Student: One arginine stands out at this site, projecting from a helix beside a patch of leucines and a valine. The target is a protein adenylyltransferase, or one domain of it: MGVKIEIQKLPKELRRKGLEEELADICRRNDIVFMAVFGSFVRGEQNRKSDIDIAIEFDKNSEKSLLDLVRIENELRRIFKRKVDLGIFSSLNPYIIEDVKREMRVFYEKR

The starting binder is an antibody Fv: VH: QVQLQESGPGLVKPSETLSLTCTVSGFSIRDDLWHWVRQAPGKGLEWLGVIDYTEKTFYNTPFTSRLTISVDTSKNQFSLKLSSVTAADTAVYYCARDPDNAFDHWGQGTLVTVSS VL: EIVLTQSPDFQSVTPKEKVTITCRASQSVEKHLHWYQQKPDQSPKLLIKHINQLESGIPSRFSGSGSGTDFTLTINSLEAEDAATYYCQQTLELPVTFGQGTKLEIK

Modelled complex:
């Protein structure tokens, strides 16, 4: 059962050759079952210094520490070649979660 | 052949700043997380903090006002500065590599003595 | 902060005997529990990571077990070179914490 990345769901500015394979690998290695982009890149408000806002979710049986989140964020930064602001989707601030749900583009979700 | 090596002055006067550098060879500092740990003579291990290559840092609570960890990716090094030292800061200081939450490589350690 | 309490603090043991060292966490650390060996005047050496994963190059006489809050390091047939201080470590939460250490000496 492979990881299938829907690269067409990503903002065009973030797409590049080889990205699909790199994202699939990080998801597989880290038990990631959900990945979405939101924020300025989705709204078209980004500039050269904008961070990419990424939300993820782990498999319910995965035991991840805070240190694992830092490592995944760093790897995503290398994959996207840009600063990444990584968050856990289910842990997002309740005051922003509805805005995030409305705008986000889910490019990976395990079914 | 991964190697971490601490370097810096072994003697520091009270109230001054302790400054150490860890040189990493065999791995890129852009990979993994990097920690500082210390051990007072005859005592246990005390975690000081962690840094990644983007300079995201976390410090142990007692040190938040005195400790700065930094990274120089061009030299494959990360560093520690501990200000306002006292005799209680006398310890062997270790740097360590964290690829998967366990510290799989440690430097040999360097003794820093705080004395007049 | 998660406190790790090791038992015993010190143990004098005969070669070829089985040794157990325990580590109790003040709250669950899940699988983020690791064991280190430190010989006099040396840096710590990783023995076992994630409860029971033996690090490459470590003799098979070392093993780890446990879950949640209670963990054990076992040395199945002690050798003289195993005289050292042993530490457990948790990395689930920051700050990273270590147990107080267990010193093993050879009788």
């Amino acid at each position: 059962m492979g990881v299938k990345i829907e690269i067409q769901k990503l903002p065009k500015e973030l797409r590049r050759k080889g990205l699909e394979e790199e994202l699939a690998d990080i998801c597989r290695r880290n038990d990631i079952v959900f990945m979405a982009v939101f924020g300025s890149f989705v709204r078209g408000e980004q500039n050269r210094k904008s961070d990419i806002d990424i939300a993820i979710e782990f498999d319910k049986n995965s035991e991840k520490s805070l240190l694992d989140l830092v490592r995944i964020e760093n790897e995503l930064r290398r994959i996207f070649k840009r600063k990444v602001d990584l968050g856990i989707f289910s842990s997002l601030n309740p005051y922003i979660i509805e805005d995030v749900k409305r705008e986000m583009r889910v490019f990976y979700e395990k079914r | 052949q991964v190697q971490l090596q601490e370097s810096g002055p072994g003697l520091v006067k009270p109230s001054e700043t302790l400054s150490l550098t860890c040189t990493v060879s065999g791995f890129s500092i852009r990979d993994d997380l990097w920690h500082w740990v210390r051990q007072a003579p005859g005592k246990g291990l005390e975690w000081l903090g962690v840094i990644d290559y983007t300079e995201k840092t976390f410090y142990n609570t007692p040190f938040t006002s005195r400790l700065t960890i930094s990274v120089d990716t061009s030299k494959n090094q990360f560093s520690l500065k501990l200000s306002s030292v006292t005799a209680a800061d006398t310890a062997v200081y270790y740097c360590a590599r964290d690829p998967d939450n366990a510290f799989d490589h440690w430097g040999q350690g360097t003794l820093v003595t705080v004395s007049s | 902060e998660i406190v790790l309490t090791q038992s015993p603090d010190f143990q004098s043991v005969t070669p070829k005997e089985k040794v157990t060292i325990t580590c109790r966490a003040s709250q669950s650390v899940e699988k983020h529990l690791h064991w280190y060996q430190q010989k006099p005047d040396q840096s710590p050496k990783l023995l076992i990571k994630h409860i029971n994963q033996l690090e490459s190059g470590i003799p098979s006489r070392f093993s780890g077990s446990g879950s949640g809050t209670d963990f054990t390091l076992t040395i199945n047939s002690l050798e003289a070179e195993d005289a050292a201080t042993y530490y457990c470590q948790q990395t689930l939460e920051l700050p990273v914490t270590f147990g107080q250490g267990t010193k093993l000496e050879i009788k």

How do they meet?

Tutor: That arginine, target R71, forms a salt bridge with HC D98, while target L66, L67 and V70 meet nonpolar side chains. HC and LC mark the binder's heavy and light chains, each numbered sequentially; unprefixed residues are the target's. All structures and binding effects here come from computation, not measurement. Each mutant is compared with the reference, the best design so far.

Student: What about Y to F at HC position 53, K to R at LC position 31 and L to K at LC position 94?

Tutor: Computed binding falls sharply, with no reliable pose. The original residues touch N74, E63 and the L66–L67 pair, respectively. Lysine may suit those leucines poorly, but the replacements aren't separated.

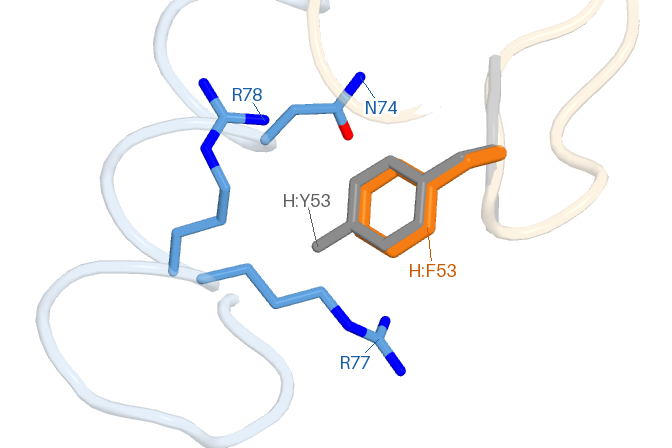
Y to F at HC position 53, overlaid on the reference pose near N74, R77 and R78, with the old side chain gray, the new orange and target residues blue. The close-ups each come from a single predicted structure, whose polar contacts are dashed; the description keeps to bonds found in a majority of the models.

Student: And D to E at HC position 52?

Tutor: Computed binding holds about level, so the reference stays. Glutamate keeps aspartate's hydrogen bond to N74 and its packing against V70 and N74, suggesting room for a longer acid.

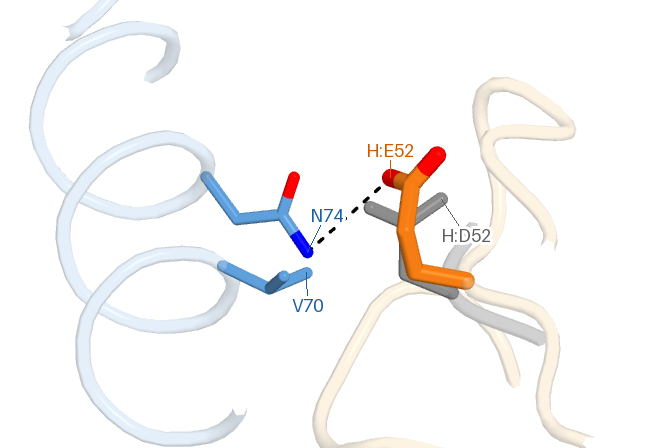
D to E at HC position 52, with V70 and N74.

Student: D to Q at HC position 98?

Tutor: That is computed to be very unfavorable. Aspartate holds R71 by a salt bridge and a backbone hydrogen bond. Neutral glutamine yields no dependable pose, so the charge probably matters.

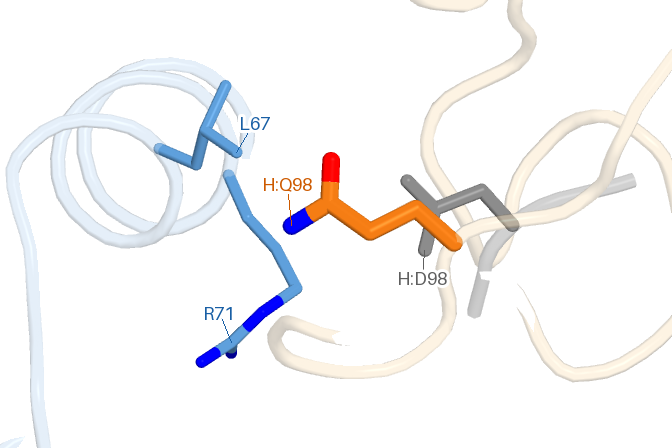
D to Q at HC position 98, with L67 and R71.

Student: Suppose HC takes R to K at position 30, D to S at 31 and F to I at 58?

Tutor: Computed binding hardly moves. HC K30 loses the backbone bond to R78, HC S31 makes no lasting contact, and HC I58 only grazes V70. New contacts, including HC H35 against L67, may compensate.

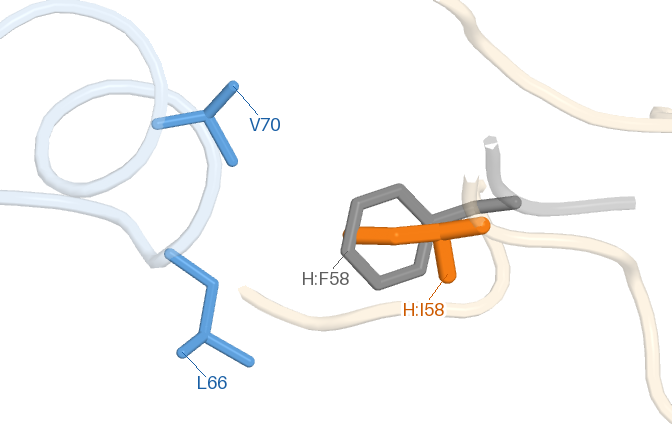
F to I at HC position 58, with L66 and V70.

Student: Also in HC, R to E at position 30, K to H at 56 and F to L at 58?

Tutor: The computed effect is roughly neutral. HC E30 keeps the R78 bond, plausibly because it uses the backbone. HC H56 trades the E73 salt bridge for a hydrogen bond, and HC L58 scarcely reaches V70.

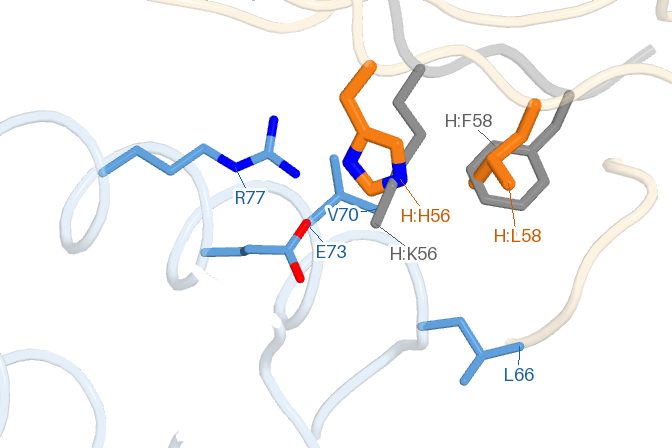
K to H at HC position 56 and F to L at 58, with L66, V70, E73 and R77.

Student: What does Y to K at HC position 53 do?

Tutor: It sends computed binding far down. Tyrosine rests against N74, whereas the lysine mutant has no trustworthy pose. Nearby R77 and R78 may repel the added positive charge.

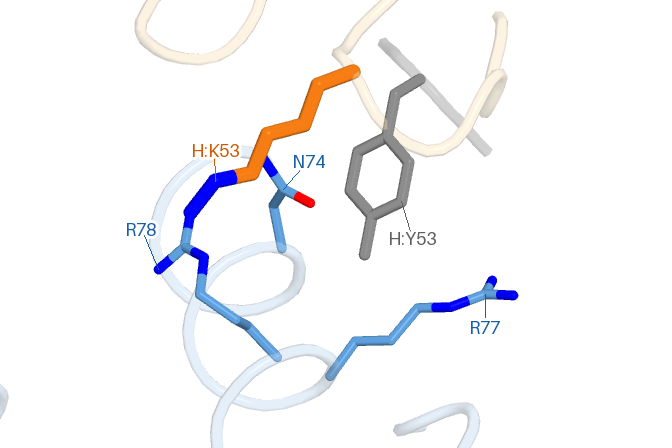
Y to K at HC position 53, with N74, R77 and R78.

Student: T to F at HC position 54?

Tutor: Computed binding goes up, making this the reference. Threonine packs against R77 alone; phenylalanine spans N74, R77 and R78, although HC Y53 loses its N74 contact. Arginines offer carbon chains and flat ends, which likely suit a ring.

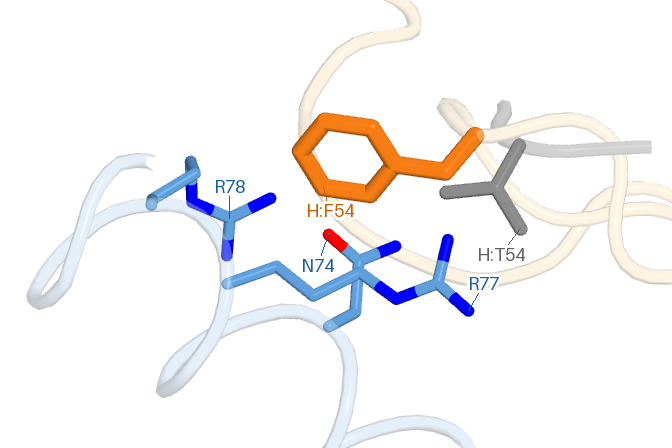
T to F at HC position 54, with N74, R77 and R78.

Student: L to M at HC position 33?

Tutor: This is computed to be favorable and is carried forward. Methionine keeps V70 and R71 but gives up L67, which HC F58 now reaches. Its flexibility may improve the fit, though with hydrogen bonds lost elsewhere, the contacts don't clearly explain the gain.

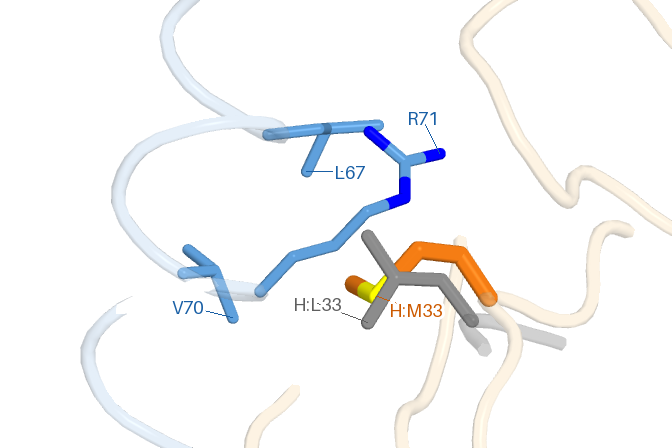
L to M at HC position 33, with L67, V70 and R71.

Student: How about F to W at HC position 54?

Tutor: Computed binding goes down. Tryptophan retains N74 and R77 but loses R78, so the larger ring apparently fits this surface less well.

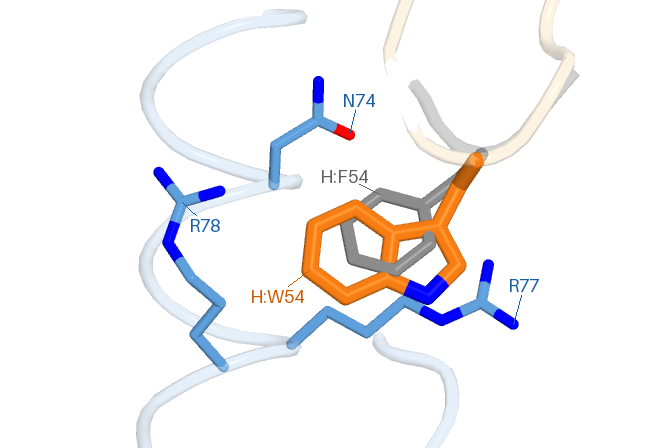
F to W at HC position 54, with N74, R77 and R78.

Student: D to T at HC position 52?

Tutor: Computed binding drops steeply. The N74 hydrogen bond disappears, and threonine just brushes V70. Since glutamate is tolerated, this short, branched residue may lack the reach or the carboxylate to engage N74.

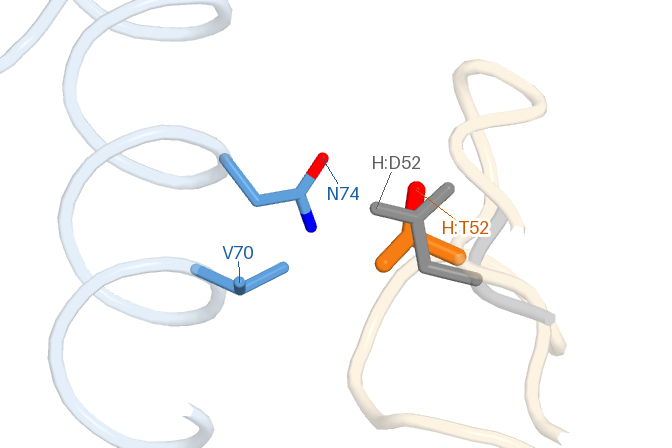
D to T at HC position 52, with V70 and N74.

Student: P to D at HC position 99?

Tutor: It is computed to be unfavorable. Proline's backbone hydrogen bond to R71 is lost, and HC D100 now sits near the like-charged D68. Those costs seem to outweigh a new salt bridge between HC D32 and R71.

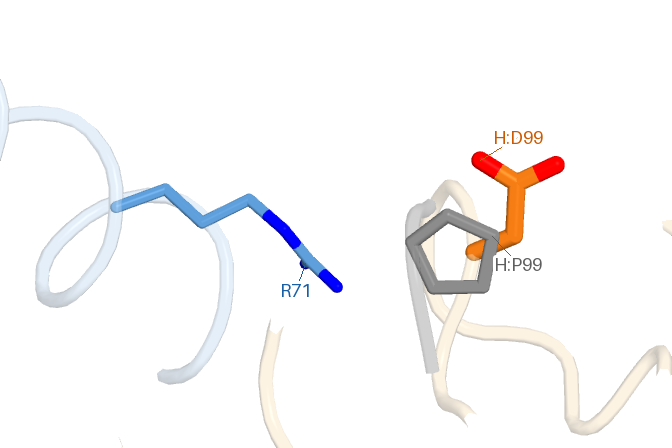
P to D at HC position 99, with R71.

Student: E to G at LC position 30?

Tutor: Computed binding is essentially unchanged, and glutamate stays. Glycine removes a negative charge beside E63 but also the packing against it, and the effects may cancel.

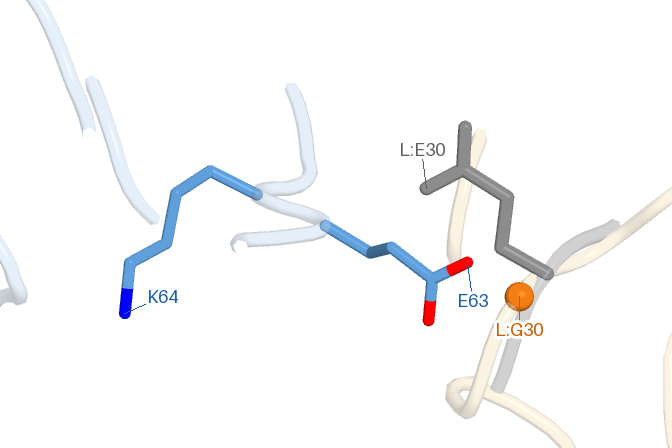
E to G at LC position 30, with E63 and K64.

Student: What if D to F at HC position 52 joins F to Y at HC position 54 and E to Y at LC position 30?

Tutor: Together they lower computed binding. HC F52 touches N74 without the hydrogen bond, HC Y54 bonds to E73 but loses R78, and LC Y30 still lies against E63. Either loss could contribute.

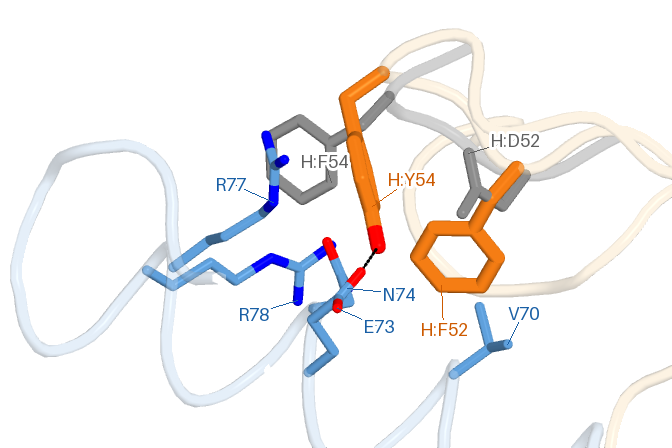
D to F at HC position 52 and F to Y at 54, with V70, E73, N74, R77 and R78.

Student: F to M at HC position 54, K to S at HC position 56 and L to D at LC position 94?

Tutor: This mutant is computed to be strongly unfavorable and cannot be placed with confidence. It removes the ring on the arginines and the lysine paired with E73, and puts an acid where leucine meets L66 and L67. No single replacement can be blamed.

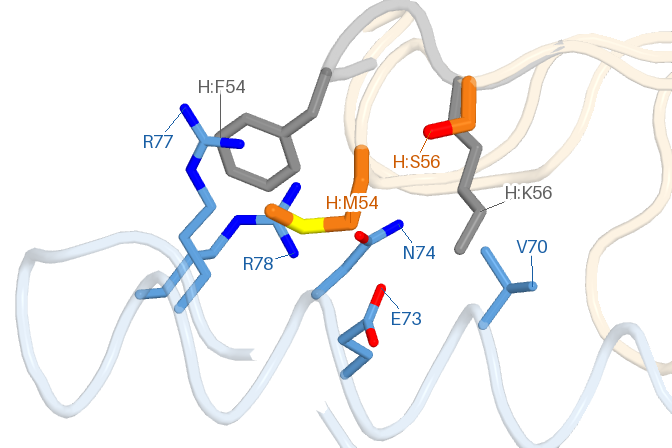
F to M at HC position 54 and K to S at 56, overlaid on the reference pose with V70, E73, N74, R77 and R78.

Student: D to E at HC position 32, Y to P at HC position 53 and H to F at LC position 32?

Tutor: Computed binding rises, and all three enter the reference. LC F32 gives up histidine's hydrogen bond to the E63 backbone but lies across E63, K64 and S65. HC E32 has no stable contact, and HC P53 only skims N74 and R78. The broader packing is a plausible cause, but it isn't isolated.

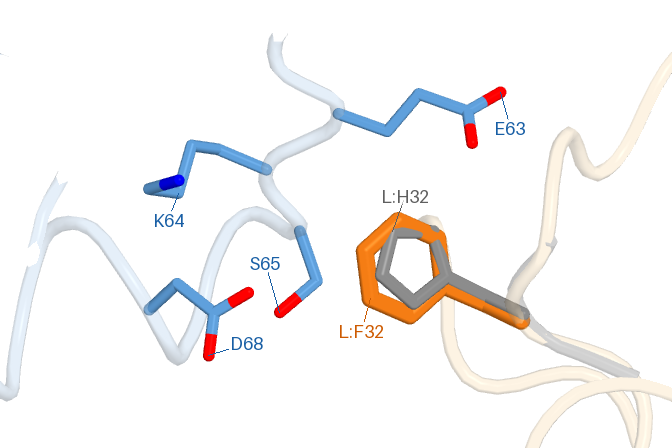
H to F at LC position 32, with E63, K64, S65 and D68.

Student: F to G at HC position 54, D to E at HC position 100 and E to R at LC position 30?

Tutor: There is a large fall in computed binding. Glycine abandons most of the packing on N74, R77 and R78, while HC position 100 remains marginal to R71. LC R30 gains a hydrogen bond to the S62 backbone, apparently too little to compensate.

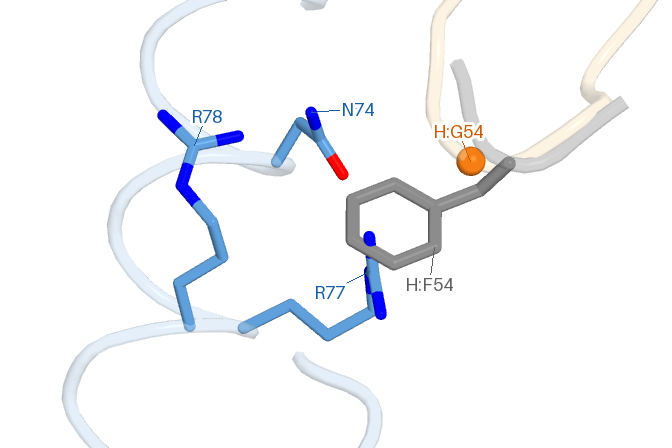
F to G at HC position 54, with N74, R77 and R78.

Student: V to D at HC position 50?

Tutor: That is computed to be highly unfavorable, and no convincing pose emerges. Valine only lightly touches L67, so lost contact explains little. Burying a charge near that leucine may be costly, or may disturb the antibody itself.

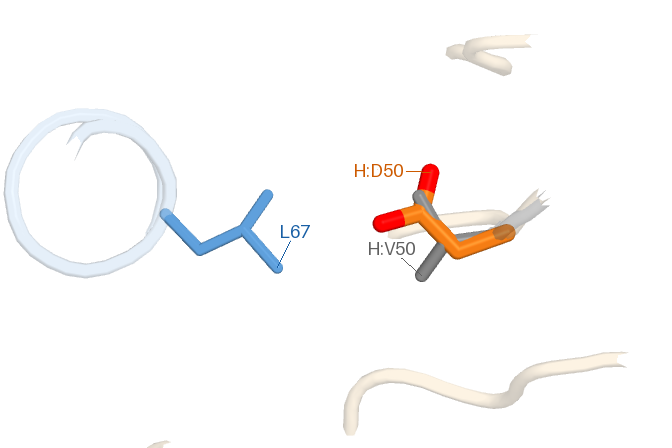
V to D at HC position 50, overlaid on the reference pose with L67.

Student: And F to G at HC position 54 by itself?

Tutor: Computed binding declines. The ring's packing is lost, as are the bond from HC D52 to N74 and the contact of HC F58 with L67. The fall is smaller than in the triple mutant containing this glycine, suggesting that its companions add a cost.

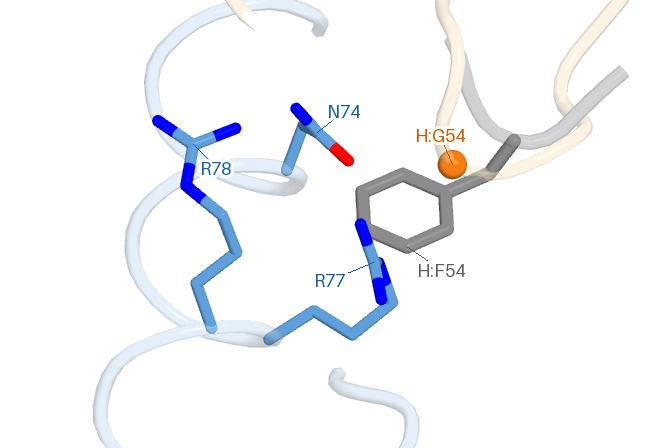
F to G at HC position 54 alone, with N74, R77 and R78.

Student: Which design comes out best overall?

Tutor: The one carrying HC E32, HC M33, HC P53, HC F54 and LC F32. Its computed binding is far above the start's, with a confidently predicted interface: VH: QVQLQESGPGLVKPSETLSLTCTVSGFSIRDEMWHWVRQAPGKGLEWLGVIDPFEKTFYNTPFTSRLTISVDTSKNQFSLKLSSVTAADTAVYYCARDPDNAFDHWGQGTLVTVSS VL: EIVLTQSPDFQSVTPKEKVTITCRASQSVEKFLHWYQQKPDQSPKLLIKHINQLESGIPSRFSGSGSGTDFTLTINSLEAEDAATYYCQQTLELPVTFGQGTKLEIK

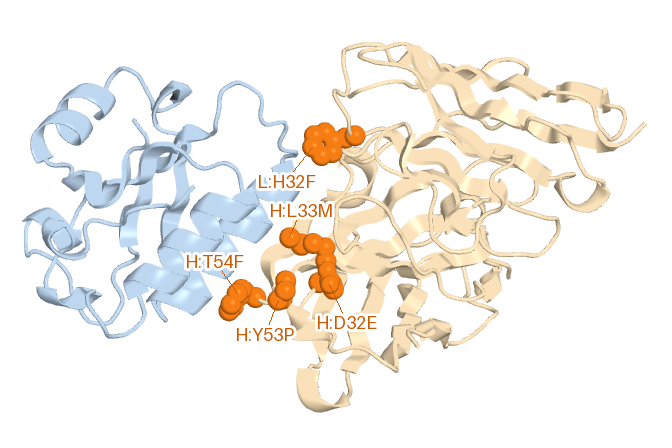
The final complex, with the target pale blue, the binder pale orange and the changed side chains as orange spheres.

Student: So what does this target want from a binder?

Tutor: The predictions favor two acidic anchors: HC D98 for R71, and aspartate or glutamate at HC position 52 for N74. They prefer HC M33 against V70 and R71, and phenylalanine at HC position 54 across N74, R77 and R78, over threonine, tryptophan or glycine. LC F32 along the target's E63–S65 loop and LC L94 against L66 and L67 also look suitable, though only combined replacements support them. HC positions 30 and 58 appear more tolerant.

They argue against removing either anchor, placing lysine at HC position 53 near the arginines, putting aspartate at HC position 99, or bringing charge toward the leucine patch at HC position 50 and probably LC position 94.